The antibody covers a largely helical face of its target, a DUF2470 domain-containing protein from Actinomycetes bacterium. One part of that face is greasy, with Y14, F25, L80, F81, L84 and M88 offering rings and aliphatic side chains. Around it runs a charged and polar border: R73 and R77 carry positive charge, E6, E21, D74 and D85 carry negative charge, and S17, N18, Q19 and N22 offer hydrogen-bonding groups. G10 and V11 add a small patch with little side chain to grip. A good partner therefore has to satisfy several kinds of chemistry at once.

The structures here are computed models, and the verdicts on each substitution come from predicted interface scores, not from measured affinities.

Target: MSFDPEIVAGVCGYMNSNQAENNVFMVQWLGERREATSATMIGFDETGVDFSARVGDEETVVRLPWTHEISTRDEVREQLFVLLDRAMQVYEP

The binder is an antibody Fv, with heavy chain HC and light chain LC. Residues are counted sequentially along each chain as shown.

Starting design: VH: EVQLVESGGGLVQPGGSLRLSCAASGLTIEKDDMRWVRQAPGKGLEWVSLILYRGRTNYADSVKGRFIISRHNSKNILYLQMNSLRAEDTAVYFCARDDFDKGLDVWGQGTAVTVSA VL: DIQLTQSPSFLSASVGDRVTITCRASQGINNLLAWYQQKPGRAPKLLIYAASILQSGVPSRFSGSGSGTVFTLTISSLQPEDFATYYCQQLYSFPWTFGQGTKLEIK

A model of the two together, with the target as the first chain:
Amino acid sequence: MSFDPEIVAGVCGYMNSNQAENNVFMVQWLGERREATSATMIGFDETGVDFSARVGDEETVVRLPWTHEISTRDEVREQLFVLLDRAMQVYEP
Amino acid sequence: EVQLVESGGGLVQPGGSLRLSCAASGLTIEKDDMRWVRQAPGKGLEWVSLILYRGRTNYADSVKGRFIISRHNSKNILYLQMNSLRAEDTAVYFCARDDFDKGLDVWGQGTAVTVSA
Amino acid sequence: DIQLTQSPSFLSASVGDRVTITCRASQGINNLLAWYQQKPGRAPKLLIYAASILQSGVPSRFSGSGSGTVFTLTISSLQPEDFATYYCQQLYSFPWTFGQGTKLEIK
């Protein structure tokens, strides 16, 4: 099943306008694009989240999977915190 | 189920200090973005301070350098240390959970602070 | 800072009326707007988030619409318990400002 488009737009909008540095951080350390200078959350579904990351002059799509299939907005929030935790572990073991 | 309970308010003289506490149950302060919002008597809502999951903090210009937001993760308590208090800091102070694009979905009932000579 | 201006600031209406409150942002904020209800002596309560999504446990007579700079909160059939002050809040950029409030009085 897919998320309501309004939920996707709301969460992505919030992350992009308020949490842009965390978007970049996740892409750099979990998406293995250390040179990324920006990352826009473009959507998510039951299995993961997609970012459009700028690396040099190019944009590339970076997919980060959830730890398991999810179905609710609260689970998206939880999984984003899981991703931030994982990125922190890679950055500062 | 989910509750936030503020305490520590009271009457204080200008230049004084108070520390507000916000005890949480049903949610984990460490894993939530949290805010303090205040409301002066007869006035609207004014944001005061926030602390993000990764420990980033931010403050309204009117309180920068005087107020310090912090948390004790194992006690599940959010704090607001208020120093150099002024009459204009008189308000009811609420703690609230910030839930991304939902804004403030859980609020405490508030604790009153009166700064008066 | 993004300013939110609510209109009207005061509203008097009868039980059963349809009520509309407007929030205008000084710049585009996409759909990152929340509405709160606050009764005297109480903490605010979240009603609507992301401009149009009803918070769990909020009666279906409440609805929200809008995007960009103009947003509305509608109560389709006013009830006596809806006597309160209503606030909008933007979550687009720091500082996350509130509107000045709309006090709704029941005739």

In the starting model, the third heavy-chain loop lies at the centre. HC F100 packs against target Y14, M15, R77, L80 and F81, while HC D99 forms salt bridges with R73 and R77, and HC D101 pairs with R73. The second heavy-chain loop reaches the other end of the site, with HC Y53 on F81 and L84, HC R54 at N22 and F25, and HC R56 paired with E21. The light chain borders the opposite side, near E6, G13, Y14, S17 and N18.

The first round combines two substitutions, HC F100->Y and LC L32->V. HC F100 is the central aromatic just described, and LC L32, in the first light-chain loop, packs on target G13 and Y14. The pair is predicted to be harmful, so the parent sequence stays as it is. In the model, Y100 keeps Y14, M15 and R77 but no longer packs on L80 or F81, and V32 makes only marginal contact with G10 and Y14. A new hydrogen bond from LC N31 to the backbone of E6 does not make up the difference. The likely reason is lost greasy contact, though the two changes cannot be separated.

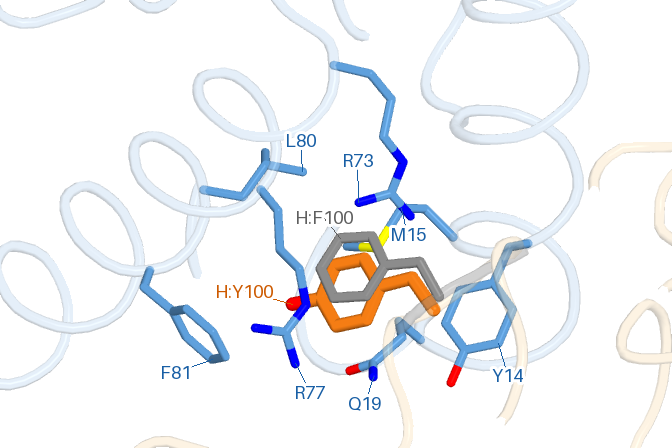
HC F100->Y in close-up, with the old side chain gray, the new one orange, and target residues including Y14, M15, R77, L80 and F81 blue. The close-ups each come from a single predicted structure, whose polar contacts are dashed; only those that persist from model to model count as bonds in the text.

The next round again makes HC F100->Y, this time with LC W96->R. LC W96 sits in the third light-chain loop, where it packs on target N18 and hydrogen-bonds to it. By the model, this version is less likely to bind than the parent sequence, which is kept. Y100 now holds on to F81 as well as Y14, M15 and R77, but still loses L80. R96 hydrogen-bonds to Y14 and N18, and HC K102 gains a salt bridge with D74. Exchanging a large aromatic for a charged side chain may be part of the cost, but the gained contacts leave the result only partly explained.

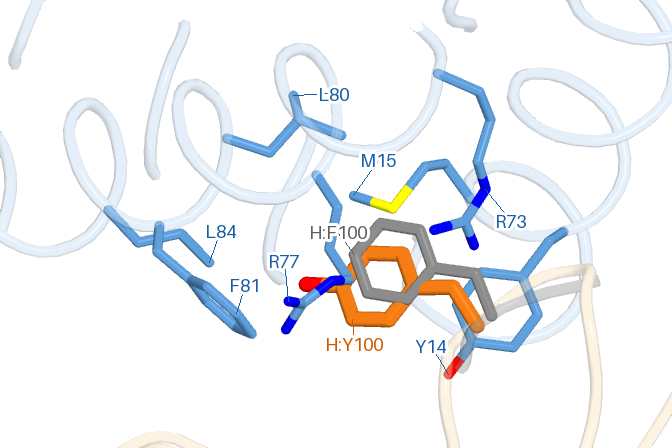
HC F100->Y in close-up, shown with target residues including Y14, M15, R77, L80 and F81.

Attention moves to the second heavy-chain loop with a single substitution, HC L52->T. The leucine has only a glancing contact with target Q19. The change is predicted to improve binding, and T52 enters the parent sequence. The threonine itself makes no lasting contact with the target, while elsewhere HC D99 now packs on R77 and LC I53 on I7. A plausible reading is that a greasy side chain had little to gain beside a polar glutamine, so giving it up costs little.

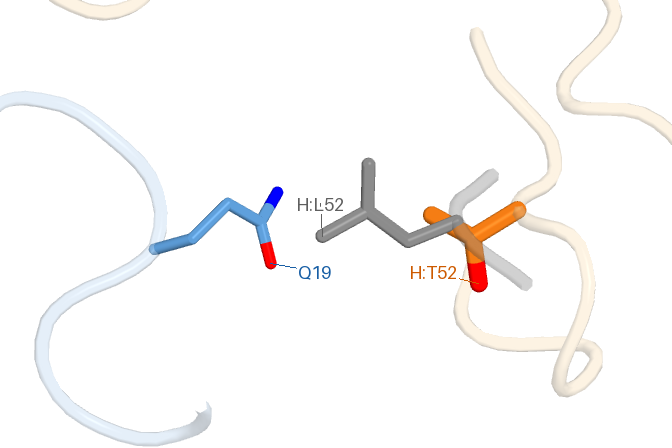
HC L52->T in close-up, shown with target residue Q19.

From that new parent, HC T52->K puts a long, positively charged side chain where the threonine touched nothing steadily. Predicted affinity falls, and T52 is retained. This happens even though K52 hydrogen-bonds to the backbone of N18 and forms a salt bridge with E21, and other heavy-chain residues pick up contacts with D85, Q19 and Y14. On the light chain, I53 loses its packing on I7 and Y92 its backbone hydrogen bond to N18. The tally of contacts does not account for the outcome: more polar contacts do not guarantee a better prediction.

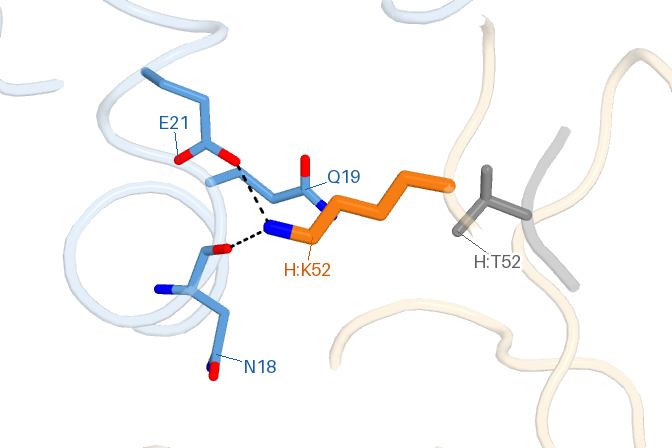
HC T52->K in close-up, shown with target residues N18, Q19 and E21.

On the light chain, LC S93->P alters a third-loop residue that only brushes target N18. The substitution is expected to hurt binding, so the serine remains. P93 packs on S17, and HC D33 gains a hydrogen bond to Q19, but the backbone hydrogen bond from HC D98 to R77 disappears, as does the packing of LC I53 on I7. Those losses lie away from the substituted residue, and the local contacts alone do not explain the verdict.

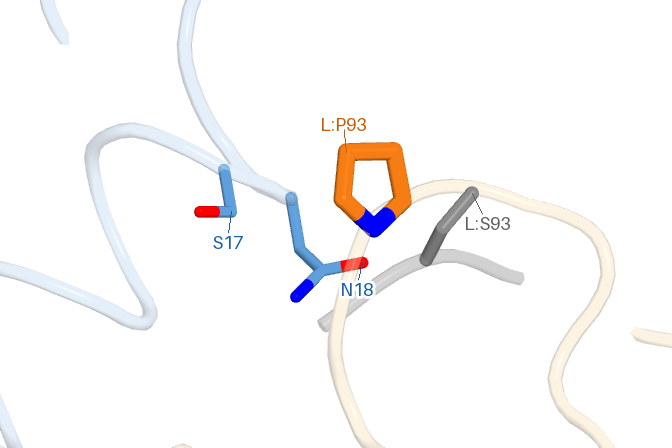
LC S93->P in close-up, shown with target residues S17 and N18.

Two substitutions come together in the following round: HC D99->S and LC S52->Y. HC D99 has salt bridges with target R73 and R77, a backbone hydrogen bond to R73 and packing on R77, although it also sits near the like-charged D74. LC S52, in the second light-chain loop, lightly touches E6. Together they are predicted to impair binding, and neither is carried forward. S99 retains only the backbone hydrogen bond to R73, while Y52 packs on E6. New salt bridges from HC K31 to D85 and HC K102 to D74 appear elsewhere. Removing a negative charge that faces two arginines is the likeliest problem, but the tyrosine's share is unknown.

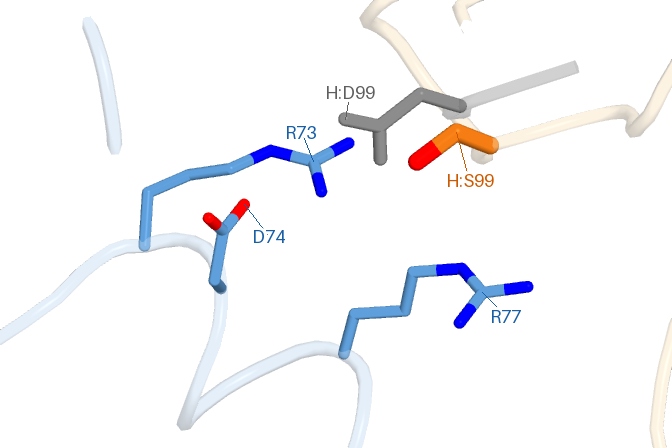
HC D99->S in close-up, shown with target residues R73, D74 and R77.

HC D101->F and LC L91->V are tried as a pair. HC D101 packs on target G10 and V11 and makes a salt bridge with R73; LC L91 gives a backbone hydrogen bond to N18. The model rates this version much less likely to bind, and the parent sequence is unchanged. F101 does gain greasy contact, reaching I7, G10, V11, Y14 and R73, and V91 keeps its backbone hydrogen bond. The salt bridge to R73 is gone, however, and D99 no longer packs on R77. Greasy surface probably cannot replace a negative charge beside R73, though the valine may contribute.

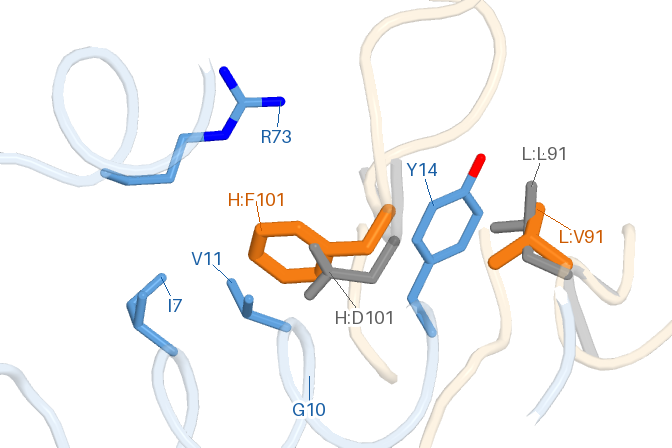
HC D101->F and LC L91->V in close-up, shown with target residues I7, G10, V11, Y14 and R73.

The third heavy-chain loop then receives HC F100->L and HC K102->R together. F100 has its broad packing on target Y14, M15, R77, L80 and F81, whereas K102 packs on R73 despite the like charge. This combination is predicted to be helpful, and both substitutions join the parent sequence. L100 touches less, keeping only Y14 and R77, while R102 forms a salt bridge with D74 and still lies close to R73. HC D101 and LC L91 both gain packing on Y14. The new charge pairing with D74 may help offset the smaller side chain at 100, but the pair does not show which change matters more.

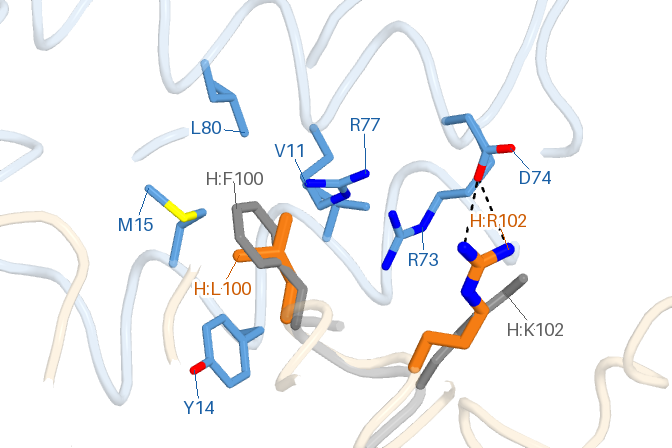
HC F100->L and HC K102->R in close-up, shown with target residues including Y14, R73, D74 and R77.

LC L32 now packs on target G10, G13 and Y14, and the next substitution, LC L32->F, enlarges it to an aromatic. Predicted affinity falls sharply, so leucine is kept. F32 packs on G13 alone. Nearby, LC S52 loses its hydrogen bond to E6, LC I53 its packing on I7, and LC Y92 its backbone hydrogen bond to S17. The larger ring is probably too bulky for this spot, disturbing its light-chain neighbours.

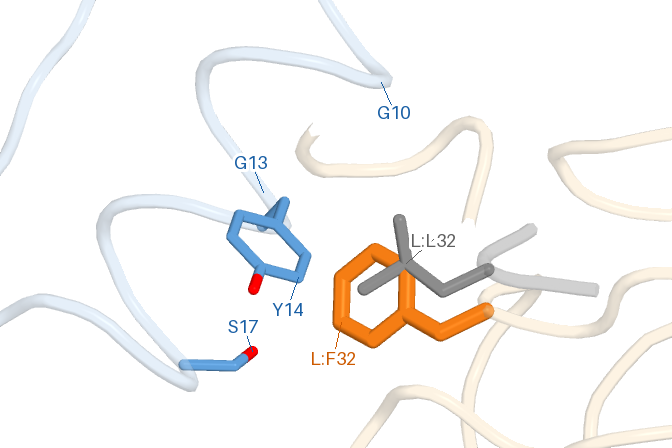
LC L32->F in close-up, shown with target residues G10, G13, Y14 and S17.

HC T52->K returns, now alongside HC L104->P and on a parent that already has L100 and R102. Neither T52 nor L104 has a steady contact with the target. This time the model favors the change, and K52 and P104 are both adopted. K52 hydrogen-bonds to the backbone of N18 and packs on Q19, while P104 still touches nothing. HC D33 reaches Q19, HC Y53 reaches M88, and HC R54 adds a backbone hydrogen bond to N22; some light-chain contacts with Y14, S17 and N18 are lost. The same lysine fared badly earlier, so its value seems to depend on its surroundings, and neither the proline nor the altered third loop can be ruled out as the cause.

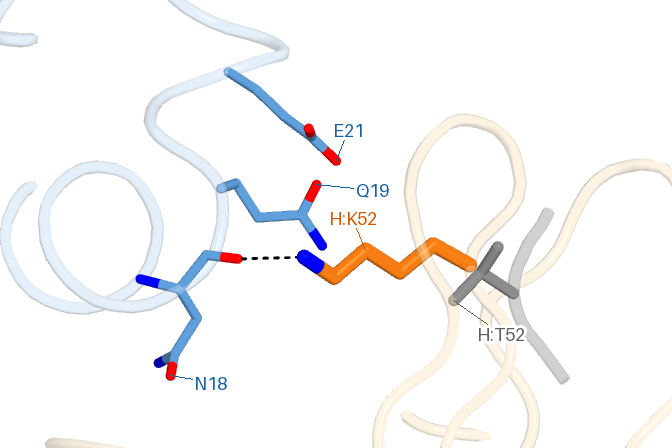
HC T52->K in close-up, shown with target residues N18, Q19 and E21.

LC I53->W then replaces a second-loop isoleucine that packs on target E6 and I7. It is predicted to be harmless, roughly level with the parent sequence, which keeps its isoleucine. W53 packs on D4 and I7, LC Y49 joins it on I7, and LC N31 hydrogen-bonds to the backbone of E6. Both side chains are greasy enough to cover I7, which may be why so large a change in size matters little.

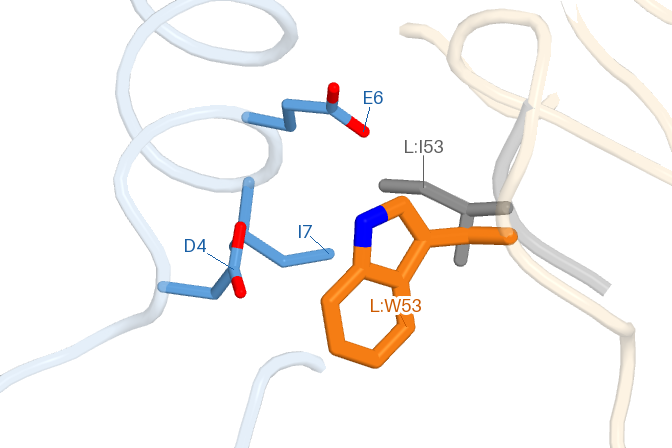
LC I53->W in close-up, shown with target residues D4, E6 and I7.

LC L91->I is a subtler swap between two greasy side chains of the same size. The leucine's recorded contact is a backbone hydrogen bond to target N18. Even so, the substitution is expected to weaken binding, and L91 stays. I91 preserves that hydrogen bond and adds packing on Y14, so the contacts offer no explanation. The different branching of the side chain could matter, but that is only a guess.

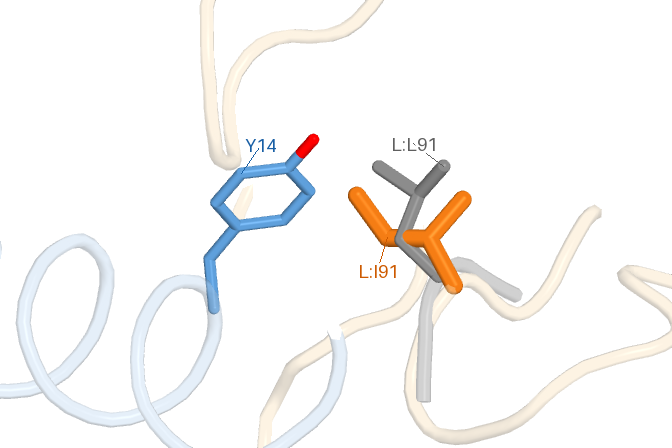
LC L91->I in close-up, shown with target residue Y14.

At the now-lysine position, HC K52->R exchanges one positive side chain for another. K52 hydrogen-bonds to the backbone of target N18 and packs on Q19. The model sees almost no difference, and lysine is retained. R52 keeps the hydrogen bond to N18 but not the packing on Q19; HC Y53 loses M88, and HC R54 loses its packing on N22 and its backbone hydrogen bond there. The shared charge and the surviving hydrogen bond probably keep the two nearly equivalent.

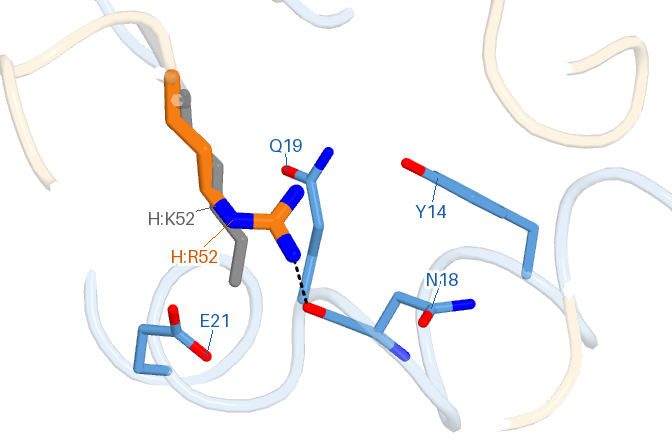
HC K52->R in close-up, shown with target residues Y14, N18, Q19 and E21.

Next door, HC Y53->L removes an aromatic that packs on target F81, L84, D85 and M88 and hydrogen-bonds to D85. Predicted binding barely moves, and the tyrosine remains in the parent sequence. L53 still packs on F81 and L84 but gives up D85 and M88, and HC R54 and HC R56 lose backbone hydrogen bonds to N22 and E21. Greasy contact with F81 and L84 may supply most of what this position needs.

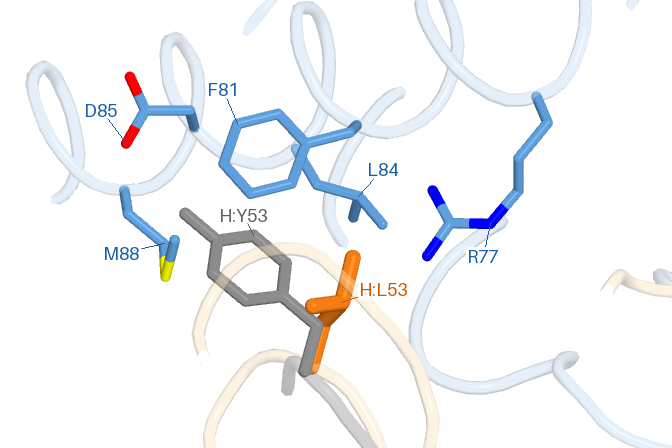
HC Y53->L in close-up, shown with target residues R77, F81, L84, D85 and M88.

HC R54->K and HC D101->E are paired, and each preserves the charge of the residue it replaces. R54 hydrogen-bonds to target N22 through both backbone and side chain, and packs on N22, F25 and M88. D101 packs on G10, V11 and Y14 and makes a salt bridge with R73. The pair is predicted to be strongly harmful and is not adopted. E101 reproduces every listed contact of D101, whereas K54 retains only the packing on M88. The lost contacts at 54 are the more visible suspect, although the longer acid at 101 cannot be cleared.

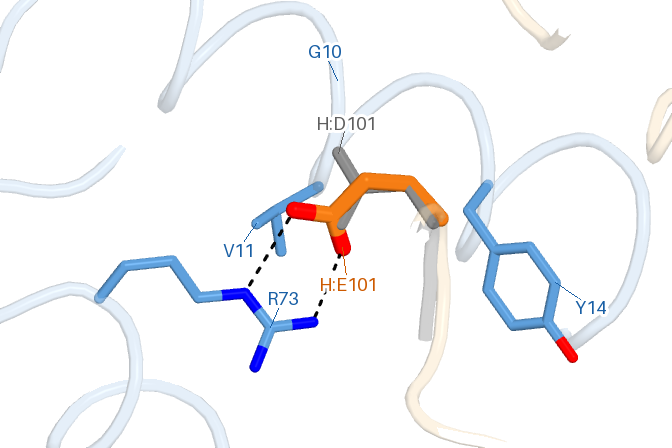
HC D101->E in close-up, shown with target residues G10, V11, Y14 and R73.

The best design overall is thus the parent sequence that emerged from the round with K52 and P104. It differs from the start by four heavy-chain substitutions, L52->K, F100->L, K102->R and L104->P, and is predicted to bind far better than the starting design.

Final design: VH: EVQLVESGGGLVQPGGSLRLSCAASGLTIEKDDMRWVRQAPGKGLEWVSLIKYRGRTNYADSVKGRFIISRHNSKNILYLQMNSLRAEDTAVYFCARDDLDRGPDVWGQGTAVTVSA VL: DIQLTQSPSFLSASVGDRVTITCRASQGINNLLAWYQQKPGRAPKLLIYAASILQSGVPSRFSGSGSGTVFTLTISSLQPEDFATYYCQQLYSFPWTFGQGTKLEIK

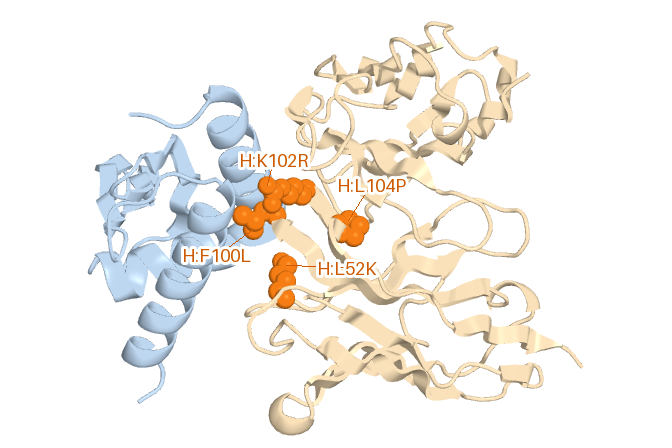
The whole final complex, with the target pale blue, the binder pale orange, and the side chains that differ from the start shown as orange spheres.

Taken together, the predictions favor a binder that meets target R73 and R77 with negative charge. HC D99 and D101 do this, and every version that altered either one scored worse, although always alongside another change. Position 101 looks best served by a short acid, with the same doubt. HC R102 complements D74, and L100 is the favored partner for it so far; tyrosine at 100 appeared only in losing pairs.

At the other end of the site, HC R54 seems worth keeping for N22 and F25, while HC 53 needs a greasy side chain over F81 and L84 and tolerates either tyrosine or leucine. HC 52 accepts lysine or arginine near N18 and Q19 in the final setting, but lysine did not help in the earlier one.

On the light chain, leucine is favored at both 32 and 91: phenylalanine at 32 is clearly disfavored, and even isoleucine at 91 costs something. LC 53 can be isoleucine or tryptophan over I7, and S93 is better not made proline. The main things to avoid are losing acids that face the arginines, adding bulk at LC 32, and assuming that an extra modelled contact must raise predicted affinity.